Interviewer: The target is IscA, an iron-binding protein of Fe-S cluster assembly from Eubacteriales: MDEIYQIIEERIRQAGCMLDIRGCDIYAEIADFAEDKEDGTYIFMSKPSDNVVFEYKIDVMADNLNLSYIDINSPEGSCHIDFDN

The starting binder is an antibody Fv: VH: QVQLVQSGAEVKKPGSSVKVSCKASGGSISTLGLHWVRQAPGQGLEWMGGIGRYEGRIDYNQRFKGRVTITADESTSTAYMELSSLRSEDTAVYYCARAGGGEYSSSYFDYWGQGTLVTVSS VL: DIVMTQTPLSLSVTPGQPASISCRSSQSLLNTYGIYFLHWYLQKPGQSPQLLIYFASIDYSGVPDRFSGSGSGTDFTLKISRVEAEDVGVYYCMQSRRGLLTFGQGTKLEIK

Predicted starting complex, target first:
Amino acid sequence: MDEIYQIIEERIRQAGCMLDIRGCDIYAEIADFAEDKEDGTYIFMSKPSDNVVFEYKIDVMADNLNLSYIDINSPEGSCHIDFDN
Amino acid sequence: QVQLVQSGAEVKKPGSSVKVSCKASGGSISTLGLHWVRQAPGQGLEWMGGIGRYEGRIDYNQRFKGRVTITADESTSTAYMELSSLRSEDTAVYYCARAGGGEYSSSYFDYWGQGTLVTVSS
Amino acid sequence: DIVMTQTPLSLSVTPGQPASISCRSSQSLLNTYGIYFLHWYLQKPGQSPQLLIYFASIDYSGVPDRFSGSGSGTDFTLKISRVEAEDVGVYYCMQSRRGLLTFGQGTKLEIK
Repeated sequence: MDEIYQIIEERIRQAGCMLDIRGCDIYAEIADFAEDKEDGTYIFMSKPSDNVVFEYKIDVMADNLNLSYIDINSPEGSCHIDFDN
Repeated sequence: QVQLVQSGAEVKKPGSSVKVSCKASGGSISTLGLHWVRQAPGQGLEWMGGIGRYEGRIDYNQRFKGRVTITADESTSTAYMELSSLRSEDTAVYYCARAGGGEYSSSYFDYWGQGTLVTVSS
Repeated sequence: DIVMTQTPLSLSVTPGQPASISCRSSQSLLNTYGIYFLHWYLQKPGQSPQLLIYFASIDYSGVPDRFSGSGSGTDFTLKISRVEAEDVGVYYCMQSRRGLLTFGQGTKLEIK
């Protein structure tokens, strides 16, 4: 688990995103969403605060999740974090 | 920051109804996922029901047998919980709380209102 | 319904000493992707509950490092490494794995 959180946080940092975002929060949110989903690709949104909107693209599989991207829109600007590769 | 401000204390007679309000700041009702939890004097916490994030699905604790009605007014950012056919056992503090988590999840409560005491006595 | 059982129901601790609170669920709270739908709240005297830990082990923002959560399957533990006077109150676990959300009975923590 710590390894996947660190990978998420490294990609956020590489994208130049200035928001304080923990990998455990990201993973918990996508894992929570995915529990009752059929295999497939999903786009969903989360609003952690009034002025911040996250858009996630994930691939759901029976024993795995792939996080394709996160789009973050905030008053400080927008971040796109690509996880494919 | 999300802030939840509830209506004031009420004293009610058995058989009547009470409607408690919860005004949210820092988000629209449709994105906050508001739930209601009560606590009788000296007792633990009991979930009553809630409105899910984004889709607005309303779920109720069936223990209340249809006595609870949860509604929301998006234009005023206010959620309501109405409890009908009041009994003395319904004397409790009633909390509204925001569910965190993903779009359709009611996973955990990260913001709580101050609570509203409802006293049911003859 | 998932029944949540806390032990002990009351705990008296000398300041600076550790504390441990157990929560047991009647069904597994694990999802397919490795998270547990178990959360911890503290209700200080005269206050609304406040979130401490979510998904069994994730510290909520602003919660001191001395609080930690762990567990697996049906057995969960909240630990306070060094109890302080501000930690007094009633601790509740809650499950959100099933639609009927349920709390444990609470554990009252006091300073002796």

Where do they meet?

Designer: Mostly along the target helix from C24 to A34. VL I35, F55 and I58 lie against it, VL Y54 and D59 hydrogen-bond to target R22, and VL R97 forms a salt bridge with target E35. VH Y104 rests on target F33, while VH T31 and R53 reach target K47.

Residues without a VH or VL label are the target's, and numbering is sequential along each chain. All structures and binding effects here come from computation, not measurement.

Interviewer: Does VL Y33->L, in CDR-L1, weaken or strengthen the association?

Designer: It is predicted to weaken it. The tyrosine nestles against A31, A34, N64 and L65, hydrogen-bonds to the M61 backbone, and bonds to Y27 through its own backbone. Leucine yields no reliable pose, probably because it lacks the ring and hydroxyl that span this site.

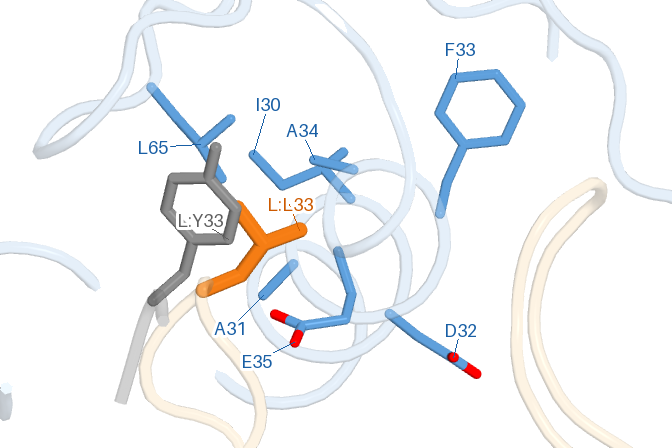
VL Y33->L near target A31, A34 and L65, with the old side chain gray, the new one orange and target residues blue. The close-ups each come from a single predicted structure, whose polar contacts are dashed; the text counts only contacts that most of the models share.

Interviewer: Is a design with VH E103->R and VL G34->D worse at binding than the start?

Designer: Yes, it is predicted to be worse. VH E103 in CDR-H3 only grazes M45, as VL G34 in CDR-L1 grazes M1. The variant cannot be placed confidently, and such light contacts do not show which change is responsible.

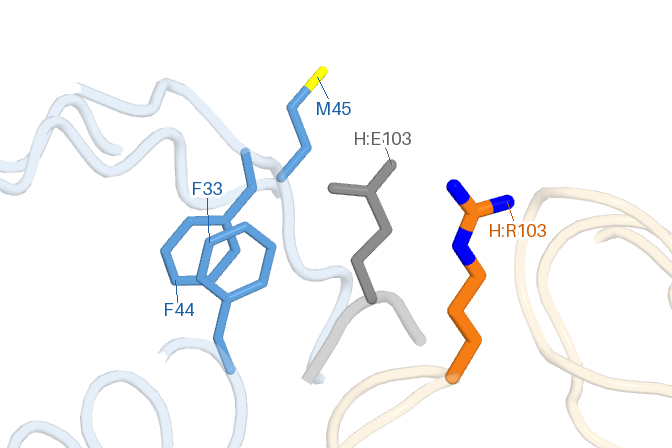
VH E103->R beside target F33, F44 and M45.

Interviewer: What is the impact of VH G26->N on binding strength?

Designer: Predicted strength increases, and this design becomes the running best. Neither residue at this CDR-H1 position touches the target consistently, so the contacts do not explain the gain. Asparagine is less flexible than glycine and might influence the loop's shape.

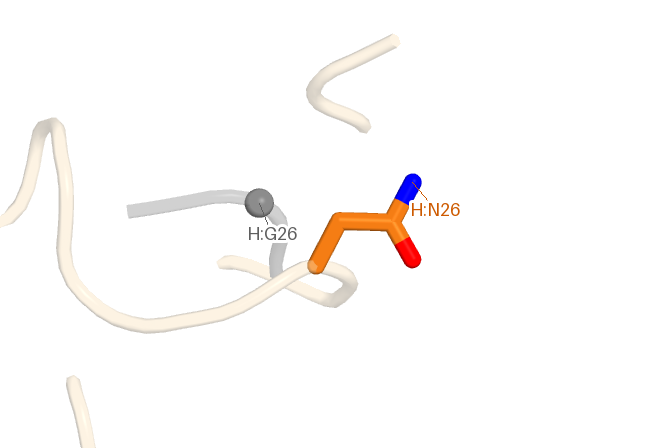
VH G26->N, with no target residue close enough to be drawn.

Interviewer: Would you classify VH S28->D with VH I29->G as affinity-enhancing, affinity-reducing or neutral?

Designer: About neutral in the prediction, so neither is kept. In CDR-H1, aspartate presses against D50 where serine only brushed it, bringing two negative charges together. VH position 29 has no lasting contact either way, while VH Y54 gains packing against K47. Added packing may offset the repulsion.

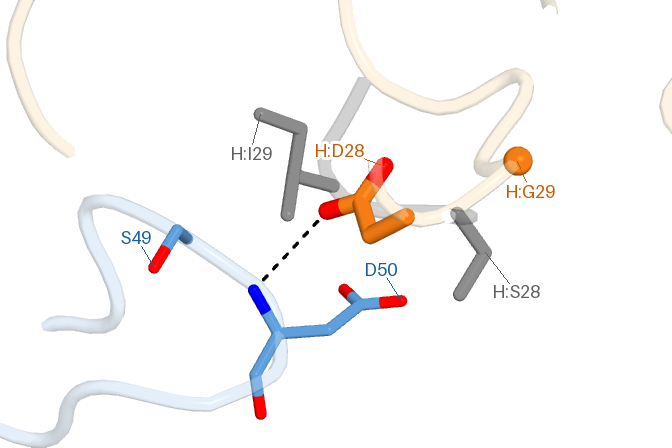
VH S28->D and VH I29->G near target S49 and D50.

Interviewer: Does VL Y54->W tend to improve or spoil binding?

Designer: It is expected to spoil it badly. This framework tyrosine hydrogen-bonds to R22 and lies against both R22 and C24. Tryptophan gives no dependable pose, suggesting that a larger ring without the hydroxyl fits poorly at the start of the helix.

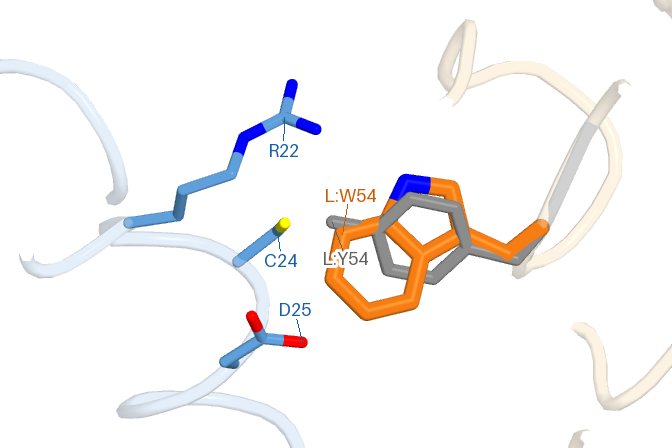
VL Y54->W beside target R22, C24 and D25.

Interviewer: Does VL I35->Y strengthen or weaken the association?

Designer: It greatly weakens the modelled association. The CDR-L1 isoleucine sits on Y27 and A28, and with tyrosine the binder's placement becomes uncertain. A compact hydrophobic side chain can approach a helix closely, whereas the long ring probably crowds it.

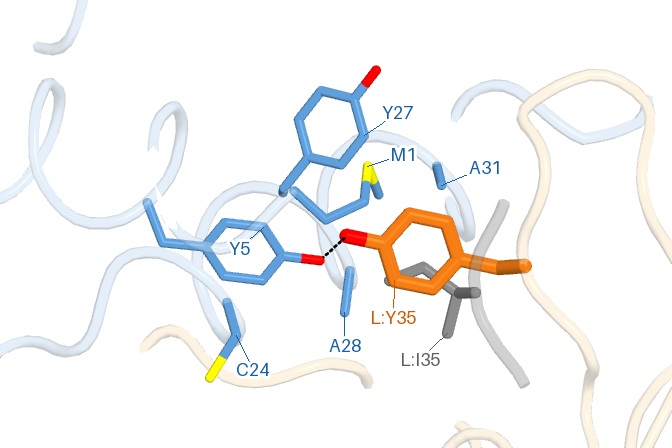
VL I35->Y among target C24, Y27, A28 and A31.

Interviewer: Is the VH G102->E design a worse binder than the running best?

Designer: Yes, far worse by prediction. This CDR-H3 glycine lightly touches E29 and S46. The variant has no trustworthy pose, but glutamate would bring a negative charge near E29, so repulsion is a plausible cause.

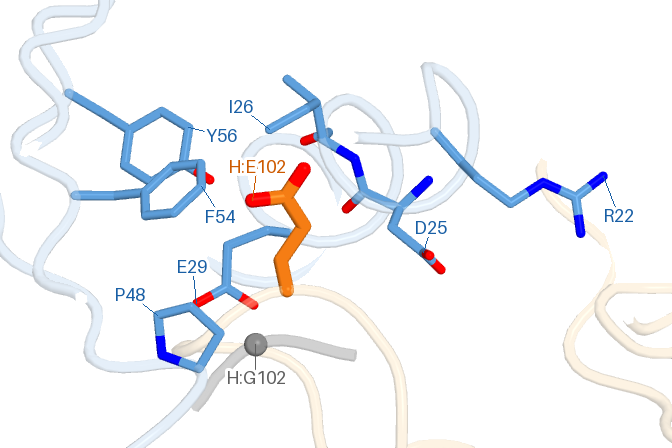
VH G102->E near target R22, D25 and E29.

Interviewer: How do VL Y33->L and VL Y60->Q together affect binding strength?

Designer: Computed strength falls sharply, and no clear pose emerges. VL Y60 in CDR-L2 only skims R22, whereas replacing VL Y33 again removes the ring from A31, A34, N64 and L65. Leucine is already unfavorable alone in the starting design, and glutamine's share cannot be separated.

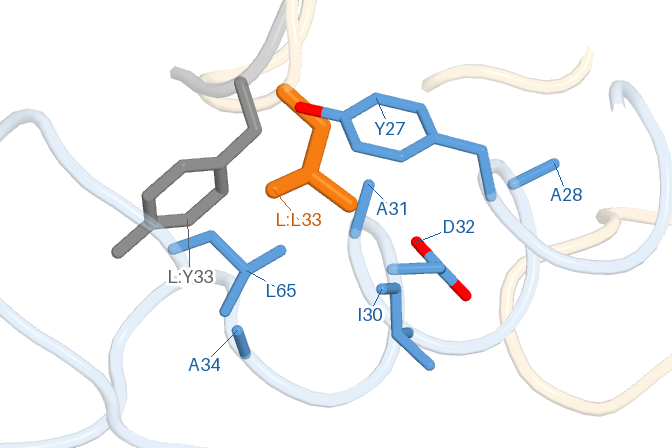
VL Y33->L beside target Y27, A31, A34 and L65.

Interviewer: How would you classify VH Y104->L for affinity?

Designer: As strongly affinity-reducing, in the prediction. This CDR-H3 tyrosine packs against E29, F33 and F44, and its backbone hydrogen-bonds to E29. Leucine leaves the pose unresolved. It could still offer that backbone bond, so the likelier loss is the ring's fit against two phenylalanines.

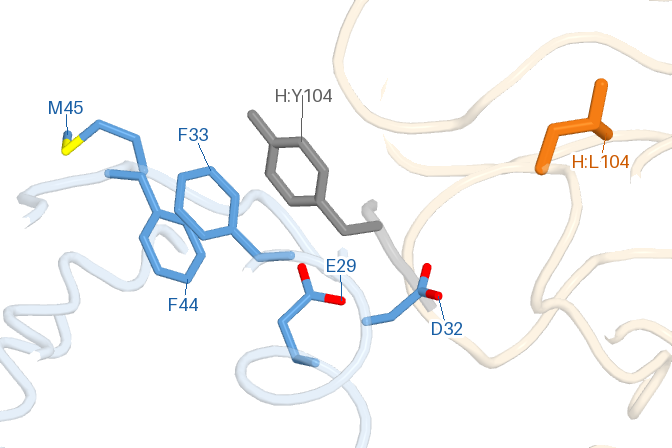
VH Y104->L beside target E29, F33 and F44.

Interviewer: Does VH E103->R on its own improve or spoil binding?

Designer: It is predicted to spoil it severely. In the running best, the glutamate lies against S46, bonds through its backbone to E29 and S46, and accepts a hydrogen bond from the K47 backbone. Arginine's side chain is a donor and cannot take that last role, which may be why no convincing pose appears.

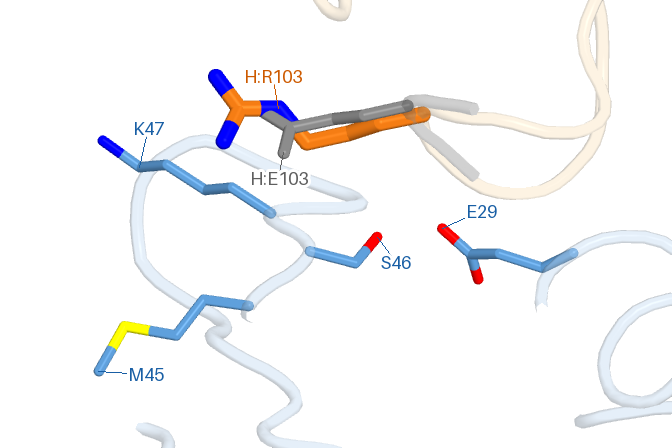
VH E103->R near target E29, M45, S46 and K47.

Interviewer: Does VL I58->L with VL R97->Y weaken or strengthen the association?

Designer: It greatly strengthens the predicted association, and both changes join VH N26 in the running best. In CDR-L2, leucine keeps isoleucine's contact with C24 but drops Y5. In CDR-L3, tyrosine merely brushes E35, where arginine had a salt bridge.

The gains lie elsewhere: VH E103 hydrogen-bonds to the M45 backbone, VL T32 meets D63, and VL F37 meets E35. The interface may settle more snugly, though neither change can take the credit alone.

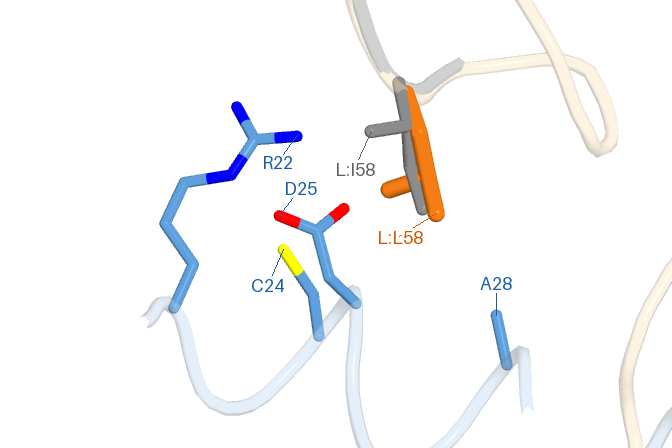
VL I58->L near target R22, C24, D25 and A28.

Interviewer: Is a design with VL T32->K and VL I35->V worse at binding than that one?

Designer: Yes, it is computed to be much worse, and it docks differently. Threonine's contact with D63 disappears, and lysine finds no steady partner. Isoleucine covered Y27, A28, A31 and D32, but valine lands on M45, S46, K47 and V53. Either change could have loosened CDR-L1 from the helix.

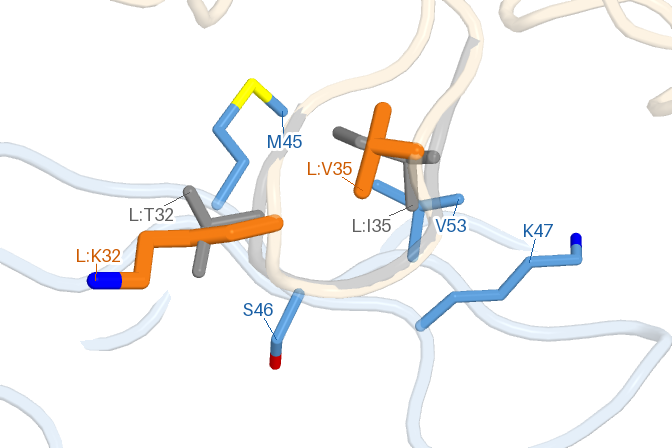
VL T32->K and VL I35->V with target M45, S46, K47 and V53.

Interviewer: What happens to binding strength with VH N26->G and VH Y108->F?

Designer: Predicted strength drops steeply, again with a different pose. Glycine loses the faint touch that asparagine now makes with D50. In CDR-H3, the tyrosine had no stable contact, while phenylalanine meets N73 and S78, outside the original site. Undoing the favorable asparagine may contribute, but so may losing the hydroxyl.

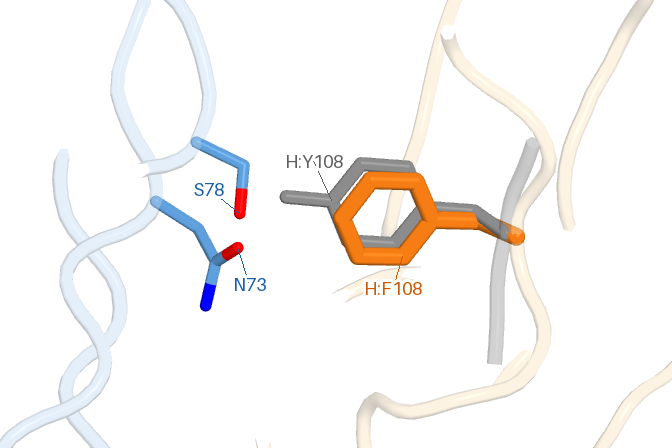
VH Y108->F beside target N73 and S78.

Interviewer: Is VH R53->N with VL F55->E affinity-enhancing, affinity-reducing or neutral?

Designer: Strongly affinity-reducing, as modelled. The CDR-H2 arginine forms a salt bridge with D32 and bonds to its backbone, and asparagine does neither. The CDR-L2 phenylalanine covers A28 and D32, whereas glutamate hardly reaches A28 and brings negative charge toward an acidic helix.

Hydrogen bonds from VH Q1, G102 and E103 also vanish, and new ones from VL T32 to E35 and VL Y54 to R22 apparently cannot compensate.

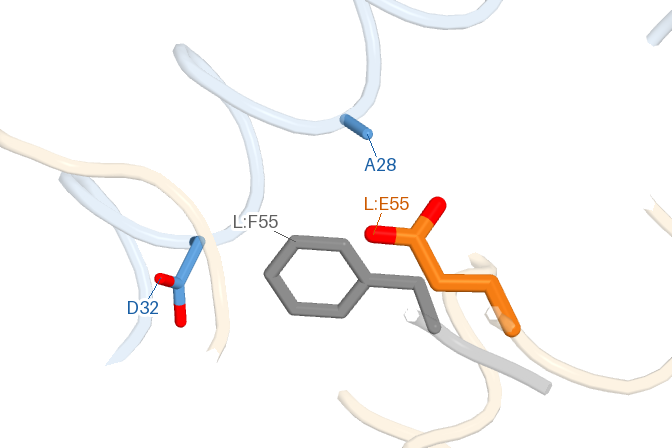
VL F55->E beside target A28 and D32.

Interviewer: Do VH G101->N and VH G102->K tend to improve or spoil binding?

Designer: They seem to do neither in the prediction, so the running best stands. Asparagine turns glancing contacts into packing and a backbone hydrogen bond with K47. Lysine trades glycine's backbone bond to E29 for a salt bridge and leans on S46, while VH S107 gains a backbone bond to D32. Extra contacts need not add strength. Still, lysine's fit here suggests that glutamate's trouble at VH 102 is charge more than size.

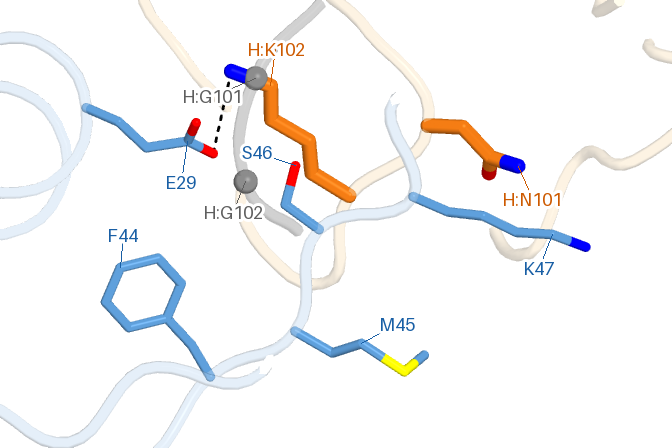
VH G101->N and VH G102->K near target E29, S46 and K47.

Interviewer: Does VL Y33->H with VL L58->I weaken or strengthen the association?

Designer: It weakens the computed association. Histidine retains the contacts with Y27, A31, A34 and L65 but loses N64 and the bond to M61, probably through shorter reach. VL T32 also leaves D63. Isoleucine meets C24 as leucine does.

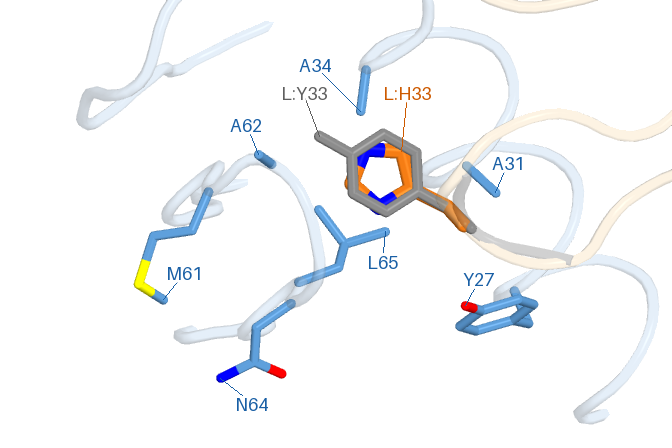
VL Y33->H among target A31, A34, M61, N64 and L65.

Interviewer: Is VL Y33->H alone worse at binding than the running best?

Designer: Yes, it is predicted to be far worse, with no settled pose. That supports a role for tyrosine's full ring and its bond to the M61 backbone. The contacts do not explain why the loss is milder alongside VL L58->I.

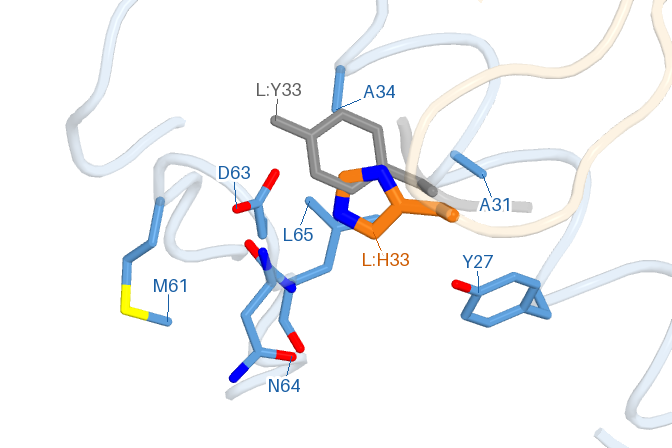
VL Y33->H near target Y27, M61, D63 and N64.

Interviewer: What does VL L58->G do to binding strength?

Designer: Modelled strength decreases greatly. Leucine rests on C24, and glycine has no side chain to replace it. Hydrogen bonds from VH Q1 to D50 and VH E103 to M45 disappear too, suggesting that this small hydrophobic contact helps position the whole Fv.

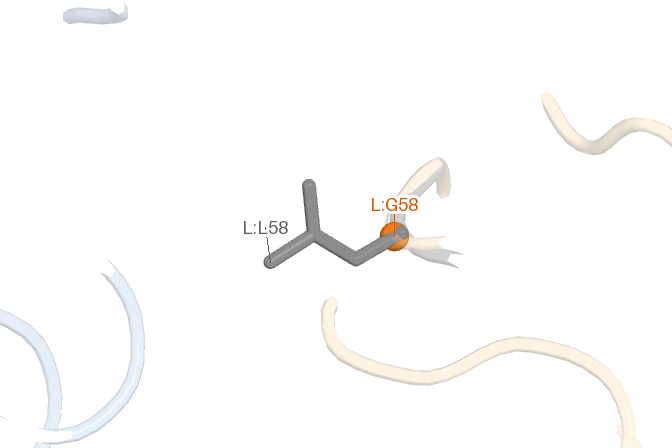
VL L58->G, with no target residue near enough to be shown.

Interviewer: Which design is best overall?

Designer: The one carrying VH G26->N, VL I58->L and VL R97->Y. Its interface is modelled with confidence, and it is predicted to bind far better than the start: VH: QVQLVQSGAEVKKPGSSVKVSCKASNGSISTLGLHWVRQAPGQGLEWMGGIGRYEGRIDYNQRFKGRVTITADESTSTAYMELSSLRSEDTAVYYCARAGGGEYSSSYFDYWGQGTLVTVSS VL: DIVMTQTPLSLSVTPGQPASISCRSSQSLLNTYGIYFLHWYLQKPGQSPQLLIYFASLDYSGVPDRFSGSGSGTDFTLKISRVEAEDVGVYYCMQSYRGLLTFGQGTKLEIK

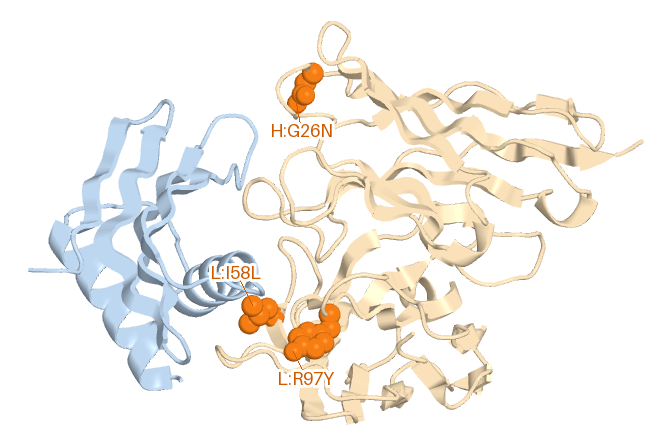
The whole final complex, with the target pale blue, the binder pale orange and the side chains that differ from the start as orange spheres.

Interviewer: So what does this target want from a binder?

Designer: The predictions favor closely fitted side chains along its helix: tyrosine at VL 33 reaching the M61 backbone, isoleucine at VL 35 over Y27 and A28, tyrosine at VL 54, which finally bonds to D25, and tyrosine at VH 104. They favor leucine at VL 58 on C24, paired with tyrosine at VL 97, and asparagine at VH 26, for reasons the contacts leave open.

Around the acidic residues, they favor keeping VH R53 and VL F55 together on D32, while VL N31 and R98 engage E35. VH 103 prefers glutamate, which can accept a hydrogen bond from the target's backbone. Near E29, VH 102 suits glycine, or lysine when VH 101 is asparagine.

They argue against adding an acid beside E29, reversing the charge at VH 103, enlarging VL 35 or VL 54, stripping the side chain from VL 58, or trading the tyrosines at VL 33 and VH 104 for smaller residues.